User: The target is an XRE family transcriptional regulator from Rhodospirillales.

Target sequence: MILQSAYGILSHVGVCNTKAQFSRDWLGASPSYFTSMEARQRQPNMMVLMGLAARLELLVDRLAGDPRYQDQRGLLERLLGDLWDDMRARALAAAPKCRAAGLCQ

Starting antibody Fv: VH: QVQLQQWGAGLLKPSETLSLTCGVYGESFSGNYWSWVRQPPGKRLEWIGEINHSGFAYYHPSLKSRVTISLDMSKNQFSLNLTSVTAADTAVYFCARISREFISRLDPWGQGTLVTVSS VL: DIQMTQSPSFVSASVGDRVTITCRASQGGYARVAWYQQKPGKAPKLVIYAAILLQSGVPSRFSGSGSGTEFTLTISSLQPEDFATYYCQHRSNDWSFGQGTKLEIK

The predicted pose of the binder on its target:
Amino acid sequence: MILQSAYGILSHVGVCNTKAQFSRDWLGASPSYFTSMEARQRQPNMMVLMGLAARLELLVDRLAGDPRYQDQRGLLERLLGDLWDDMRARALAAAPKCRAAGLCQ
Amino acid sequence: QVQLQQWGAGLLKPSETLSLTCGVYGESFSGNYWSWVRQPPGKRLEWIGEINHSGFAYYHPSLKSRVTISLDMSKNQFSLNLTSVTAADTAVYFCARISREFISRLDPWGQGTLVTVSS
Amino acid sequence: DIQMTQSPSFVSASVGDRVTITCRASQGGYARVAWYQQKPGKAPKLVIYAAILLQSGVPSRFSGSGSGTEFTLTISSLQPEDFATYYCQHRSNDWSFGQGTKLEIK
Repeated sequence: MILQSAYGILSHVGVCNTKAQFSRDWLGASPSYFTSMEARQRQPNMMVLMGLAARLELLVDRLAGDPRYQDQRGLLERLLGDLWDDMRARALAAAPKCRAAGLCQ
Repeated sequence: QVQLQQWGAGLLKPSETLSLTCGVYGESFSGNYWSWVRQPPGKRLEWIGEINHSGFAYYHPSLKSRVTISLDMSKNQFSLNLTSVTAADTAVYFCARISREFISRLDPWGQGTLVTVSS
Repeated sequence: DIQMTQSPSFVSASVGDRVTITCRASQGGYARVAWYQQKPGKAPKLVIYAAILLQSGVPSRFSGSGSGTEFTLTISSLQPEDFATYYCQHRSNDWSFGQGTKLEIK
């Protein structure tokens, strides 16, 4: 699950210590949101994913040019890329006319 | 279209350093990620590592102590060094592009280089 | 990290058959699965990415499906050029490939 990857990386980087904090501060949701999604193997809605992506972009920008955080920034950029891949794939799958017509390639 | 071509020595003795180079043709080097993958004879593909356009390299944990991936922006090339090789490192080695548009896929691939570590 | 397990390891099929290959992830909730075709002596060729999206230039008889832990590659009507080994792949912290499924002519 992309949220598990995000939690793991944000914990490793040191900006997030608990699953409840991740839900509130990074997902903009109730403290139990992440653990509930894990238990049910659900996909978060696009608004949650977009909010996470936006907050990750802000973090990546804050670390820009600081050699002390080169590795952390690299990990966060990889995560941000994966998050965008998931969002684009889901958006494209939800548009049947685009697939049939080839207009959204 | 983008093409990857690779070269380097294919026959090594144990303890030597594997060194391969991948040249990128038909596209600017910047903006993409670049990876190395290997395939031991008759076995599955194994990802080795990747490097982004900023020089951040990320390696498979089992190889991290022996592997270096480097960029040469002026030649539009990237390289793989794997030190202290053993027979277990015998494989076909491939370079591959990770496109910035969808980073969860490898396309295109280089032609492959068989590296044999003799006993 | 994530382990990818393919089944079956081997398929014997005839031209025109429908073939289904399954890949299971050790952890669920991922949609970032790709499928590759590899012929002997050649580099892998991307067929499907993001679990369901067909790579440009790949025939429409190939399709991908799945979510959570289970992902499937389907060839709706097997052609002579489709006999190859197929690998699933996932990316998270590491890239993880399945062990492969060899598709041979019956």

Reply: Every structure and effect described here rests on a model's prediction of the interface, not on measurement.

User: Numbering each chain sequentially, what happens with heavy-chain I103T and light-chain G29Y?

Reply: I103 lies against target G81 and D82, and its backbone hydrogen-bonds to target D85. G29 only grazes target M1, Q41 and Q43. The calculation disfavors this candidate, so the starting design remains the template. No reliable pose emerges. Threonine may offer too little packing surface, or tyrosine may crowd a loop that had only glycine there.

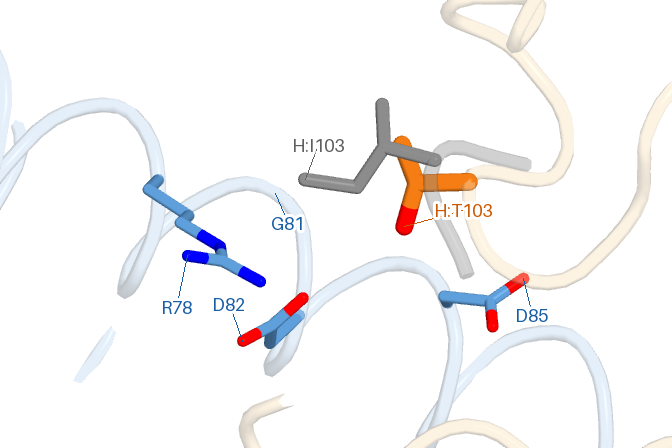
Heavy-chain I103T near target R78, G81, D82 and D85, with the old side chain gray, the new one orange and target residues blue. Each close-up shows one of several predicted models, with close polar atoms joined by dashes; only those that persist from model to model count as bonds in the text.

User: What about heavy-chain S104N with light-chain S92D?

Reply: S104 hydrogen-bonds to target D85 through both backbone and side chain, while S92 brushes target S5, R78 and D82. By the model, this candidate is less likely to bind, and its placement is uncertain. An aspartate near target D82 could be repelled, though the asparagine may also matter.

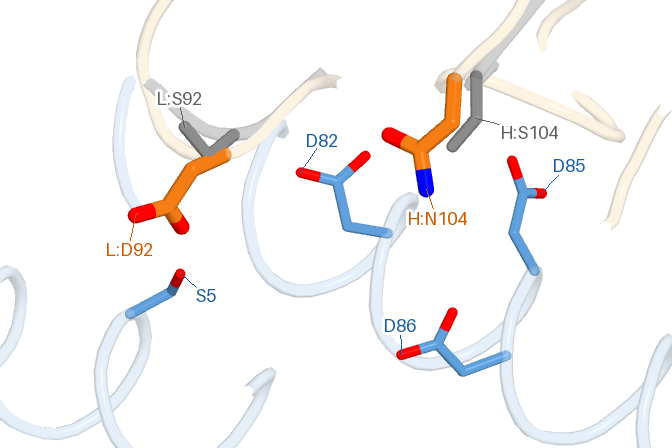
Heavy-chain S104N and light-chain S92D, laid onto the template's pose, near target S5, D82, D85 and D86.

User: How do heavy-chain S54K and light-chain R91N fare?

Reply: S54 has only slight contact with target Q70. R91 forms a salt bridge with target D82, while sitting near the like charge of target R78. The pair is disfavored by the calculation, which cannot place the antibody with confidence. Asparagine cannot form that salt bridge, a plausible cost, although the lysine is not tested separately.

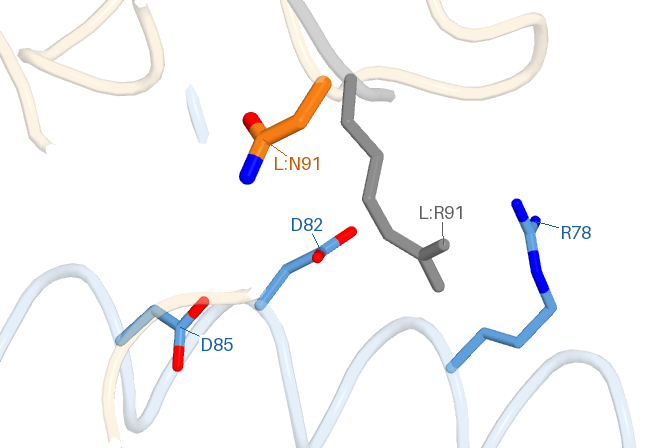
Light-chain R91N, laid onto the template's pose, near target R78, D82 and D85.

User: Suppose heavy-chain F56L and F102L come together.

Reply: F56, in CDR-H2, rests on target D71, G74, L75 and R78, and F102, in CDR-H3, on target D85 and R88. The model makes binding less likely and settles on no dependable pose. Leucine is still hydrophobic, but may cover these helical surfaces less well than a flat ring.

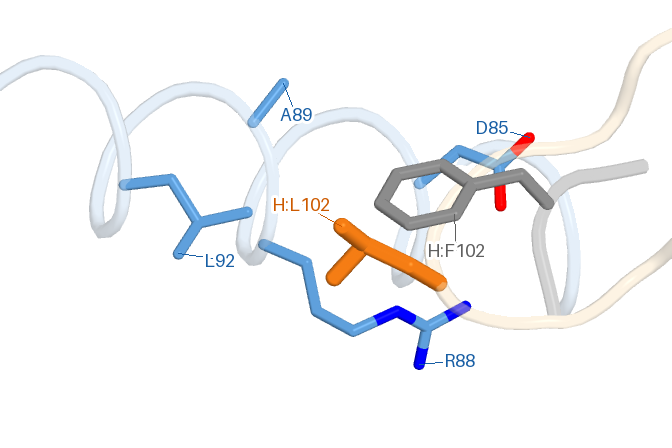
Heavy-chain F102L, laid onto the template's pose, near target D85, R88, A89 and L92.

User: What follows from light-chain G28D, Y30W and A31G?

Reply: In this CDR-L1 stretch, G28 and Y30 both hydrogen-bond to the backbone of target M1, Y30 also packs against that residue, and A31 skims target D86. The calculation strongly favors the candidate, which becomes the template.

The pose shifts. D28 holds no steady contact, W30 lies on target D86, and G31 grazes target A89. Heavy-chain I103 leaves target G81 and gains R88 and A89, while heavy-chain F102 takes over from heavy-chain E101 in making a backbone hydrogen bond to target R88. The gain may come from this reseating, but no single replacement can claim it.

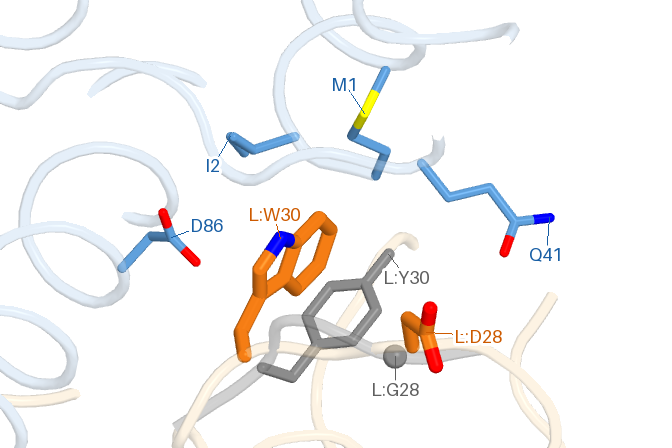
Light-chain Y30W and G28D, with the old binder laid onto the new pose, near target M1, I2, Q41 and D86.

User: And heavy-chain S99N with S104K?

Reply: S99 has no lasting target contact, and S104 still hydrogen-bonds to target D85. This candidate is more likely to bind, by the model, and takes over as the template. N99 also stays off the target. K104 keeps the backbone bond to target D85, forms salt bridges with target D82 and D85, and hydrogen-bonds to the backbone of target G81. A long cationic side chain suits this acidic patch and is the likelier cause, though N99 could affect the loop's shape.

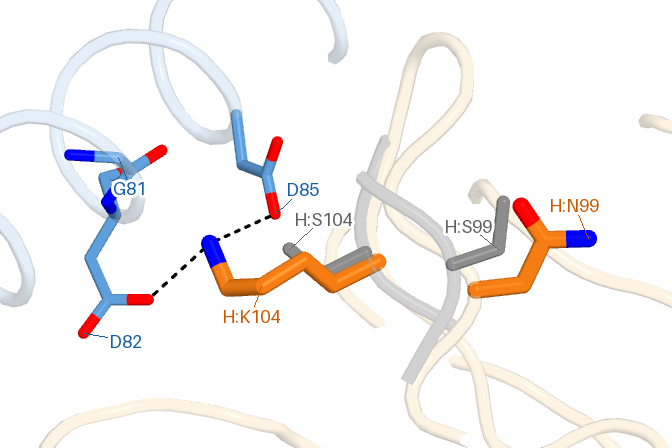
Heavy-chain S104K and S99N, with target G81, D82 and D85.

User: What do light-chain R32E and D94R do?

Reply: R32 packs against target D85 and D86 and forms a salt bridge with D86. D94 lightly touches target R78. The candidate is heavily disfavored by the calculation, with no trustworthy pose. Both reversals put like charges near each other, glutamate by the target's aspartates and arginine by its arginine, so repulsion is a reasonable inference.

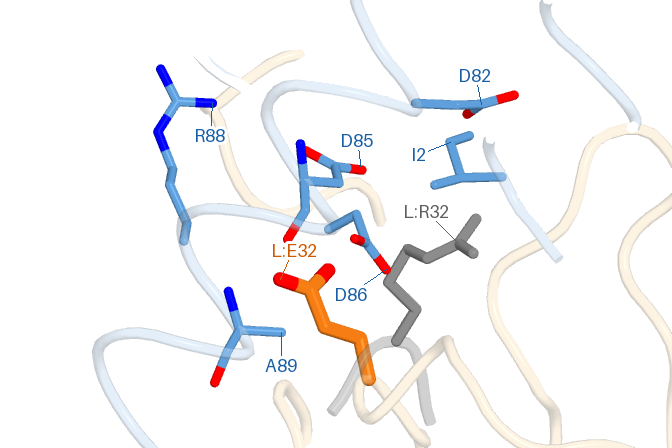
Light-chain R32E, laid onto the template's pose, near target D82, D85 and D86.

User: How about heavy-chain Y58R with light-chain D28Y and R32K?

Reply: Y58 lies on target L75 and R78, D28 brushes target Q43, and R32 pairs with target D86. Binding is much less likely, by the model, and the pose is unresolved. R58 would trade ring packing for a positive charge beside target R78. K32 keeps its charge but lacks arginine's flat, hydrogen-bonding tip. Any of the three replacements could contribute.

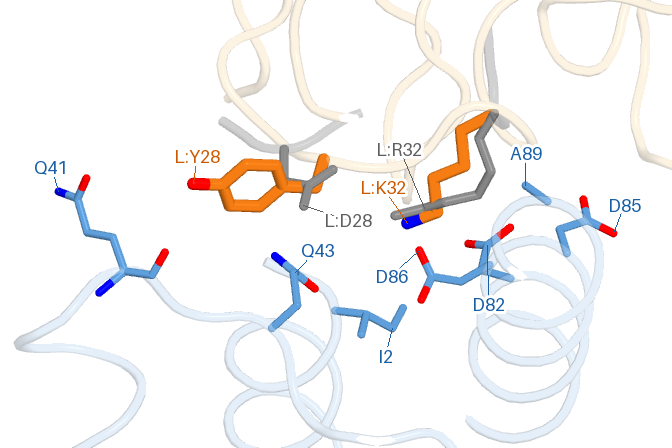
Light-chain R32K and D28Y, laid onto the template's pose, near target Q43, D85 and D86.

User: What happens in CDR-L2 with light-chain I52M and L53R?

Reply: I52 grazes target L92 and C104, and L53 packs against target L92. The calculation strongly disfavors the pair. M52 now lies on target R99, while R53 hydrogen-bonds to the backbone of target C104 and touches Q105. Meanwhile heavy-chain F102 and I103 lose their packing on target R88, and I103 loses target D85 too. Contacts with the target's tail seem a poor exchange for those on its helix.

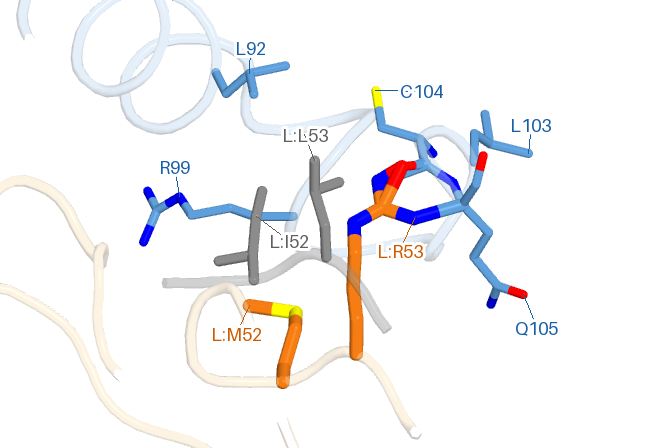
Light-chain L53R and I52M near target L92, R99, C104 and Q105.

User: And heavy-chain I103W with light-chain R32K?

Reply: I103 sits against target D85, R88 and A89, and R32 holds its salt bridge to target D86. By the model, this candidate is far less likely to bind, and it has no confident placement. Tryptophan may be too bulky here, but R32K appears in both this loss and an earlier one, so the cause is ambiguous.

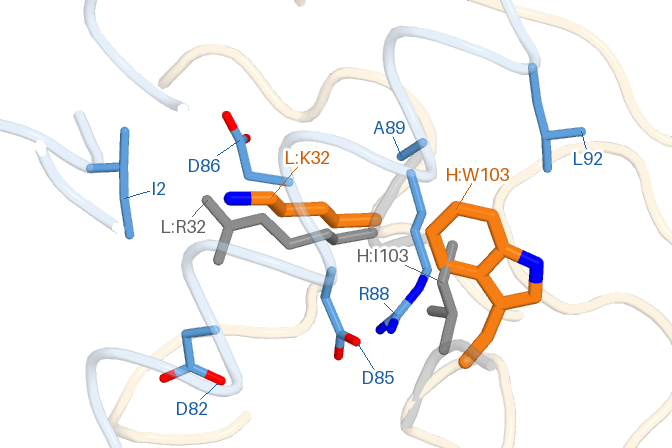
Heavy-chain I103W and light-chain R32K, laid onto the template's pose, near target D85, D86, R88 and A89.

User: What comes of heavy-chain Y58D and light-chain R32H?

Reply: Y58 covers target L75 and R78, and R32 meets target D85 and D86. The calculation disfavors this by a wide margin and finds no reliable pose. Aspartate could complement target R78 but gives up the ring, and histidine is shorter than arginine and mostly neutral. Every candidate altering either position has lost, suggesting that the original side chains matter, although none was replaced alone.

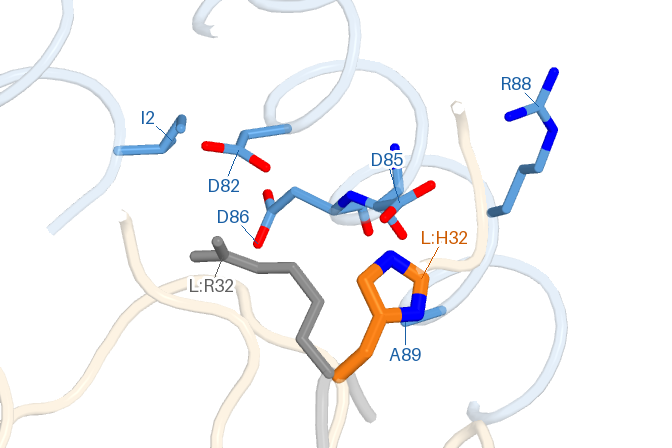
Light-chain R32H, laid onto the template's pose, near target D82, D85 and D86.

User: How do light-chain D28L and R91K compare with the template?

Reply: D28 scarcely reaches target Q43, and R91 bridges to target D82 beside target R78. The calculation favors this candidate, making it the template. L28 packs on target Q43, and K91 keeps both the salt bridge and the nearby like charge. Light-chain W30 moves from target Q43 and R90 to I2, S5 and D82. Unlike asparagine, lysine preserves the charge at 91, but the contacts do not show which replacement brings the gain.

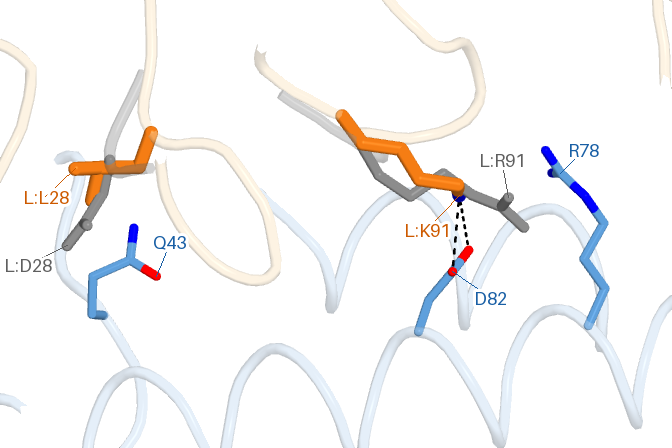
Light-chain R91K and D28L near target Q43, R78 and D82.

User: What about heavy-chain F56S and light-chain W30Y?

Reply: F56 rests on target D71, G74 and L75, and W30 on target I2, S5 and D82. The model rates binding as much less likely. The pose shifts, with S56 hydrogen-bonding to target D71 and Y30 lying on target Q43, D86 and R90. The new hydrogen bond probably cannot make up for the lost ring, though the tyrosine may share the cost.

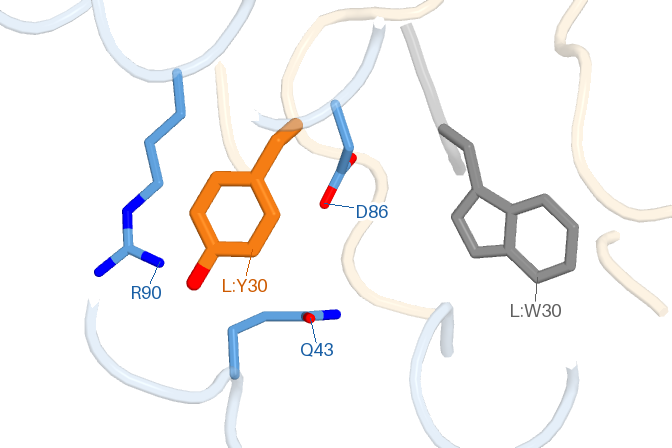
Light-chain W30Y, with the old binder laid onto the new pose, near target Q43, D86 and R90.

User: And heavy-chain F56S paired with heavy-chain K104S?

Reply: F56 packs around target G74, while K104 bonds to target G81, D82 and D85. This candidate is strongly disfavored by the calculation. The pose moves again, and S56 only skims target Q70 and D71. S104 hydrogen-bonds to target D85, but both of the lysine's salt bridges are gone. Lost packing and lost charge pairing may both count.

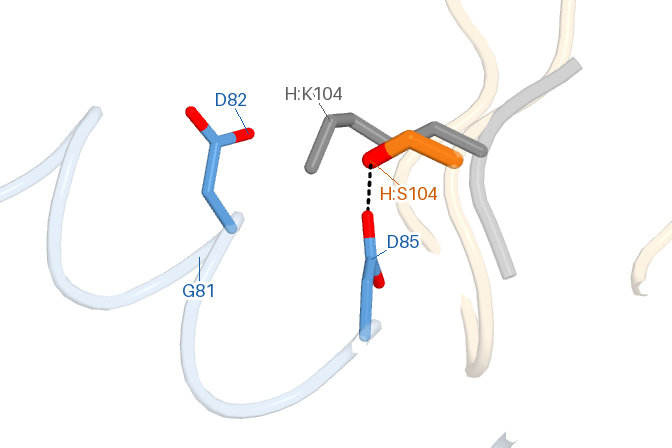
Heavy-chain K104S near target G81, D82 and D85.

User: What is the effect of light-chain L28D and W30S?

Reply: L28 lies against target Q43, and W30 against target I2, S5 and D82. The candidate is more likely to bind, by the model, and becomes the template. D28 packs on target Q43 and now forms a salt bridge with target R90. S30 hydrogen-bonds to target D86 and touches R90, while light-chain Q27 gains a hydrogen bond to the backbone of target M1. D28 made no such bridge alongside W30, so the small serine may let the loop settle closer.

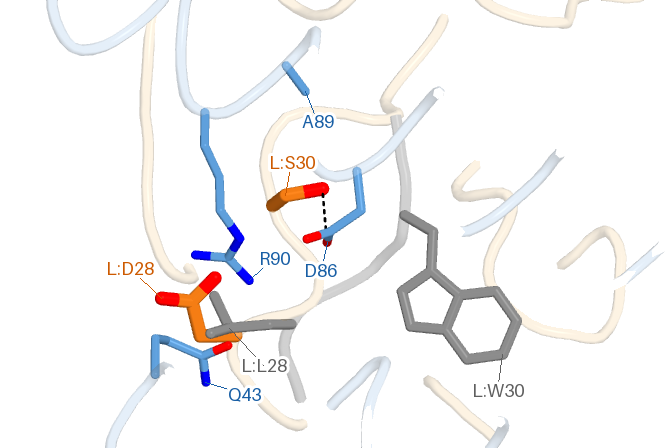
Light-chain W30S and L28D, with the old binder laid onto the new pose, near target Q43, D86, A89 and R90.

User: How do heavy-chain I98L and light-chain S30Y turn out?

Reply: I98 makes no steady target contact, and S30 hydrogen-bonds to target D86 and touches R90. The calculation strongly disfavors the pair, so the template stands. L98 stays off the target. Y30 packs on target Q43 and D86 but loses the hydrogen bond and the R90 contact. That may explain the drop, though L98 could act indirectly through CDR-H3.

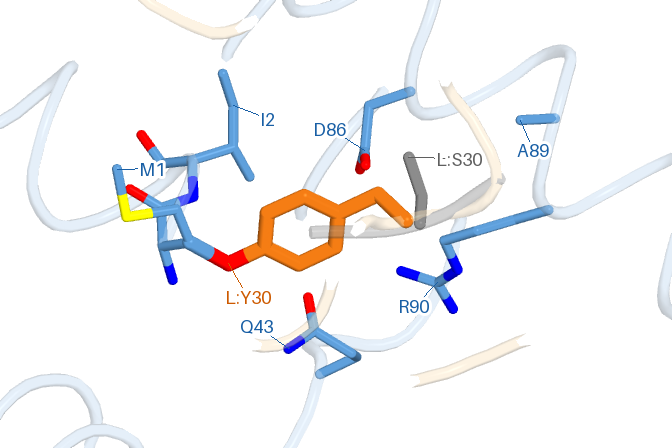
Light-chain S30Y near target Q43, D86, A89 and R90.

User: Which design is best overall, and what does this target want?

Reply: The best carries heavy-chain S99N and S104K with light-chain G28D, Y30S, A31G and R91K. By the model, it is far more likely to bind than the start, and its interface is confidently predicted.

Final sequence: VH: QVQLQQWGAGLLKPSETLSLTCGVYGESFSGNYWSWVRQPPGKRLEWIGEINHSGFAYYHPSLKSRVTISLDMSKNQFSLNLTSVTAADTAVYFCARINREFIKRLDPWGQGTLVTVSS VL: DIQMTQSPSFVSASVGDRVTITCRASQDGSGRVAWYQQKPGKAPKLVIYAAILLQSGVPSRFSGSGSGTEFTLTISSLQPEDFATYYCQHKSNDWSFGQGTKLEIK

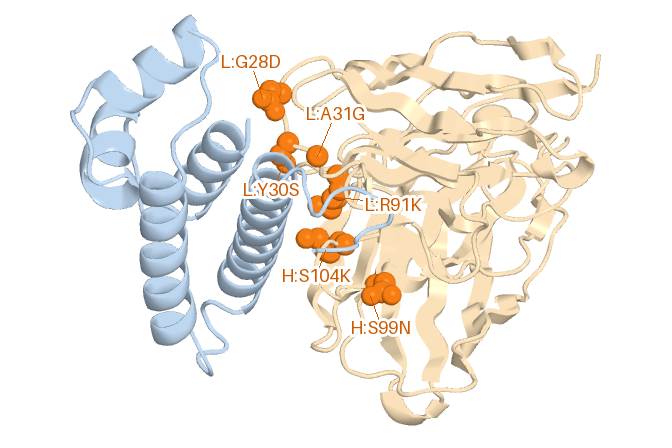
The final complex, with the target pale blue, the binder pale orange and side chains that differ from the start as orange spheres.

The predictions favor positive charge against the target's acidic helical patch: heavy-chain K104 on target D82 and D85, light-chain K91 on D82, and light-chain R32 on D86. Acidic partners flank these, with heavy-chain E50 on target R78 and light-chain D28 on target R90, the latter best accompanied by a small polar serine at light-chain 30.

They also favor keeping the rings of heavy-chain F56 and Y58 over the target surface from D71 to R78, heavy-chain F102 and I103 around target R88, and hydrophobic light-chain I52 and L53 on target L92.

The changes to avoid are putting like charges together, removing those rings, replacing light-chain R32 or heavy-chain I103, restoring tyrosine at light-chain 30, and trading helix packing for contacts with the target's tail. Since every candidate combines replacements, each single-position preference remains an inference.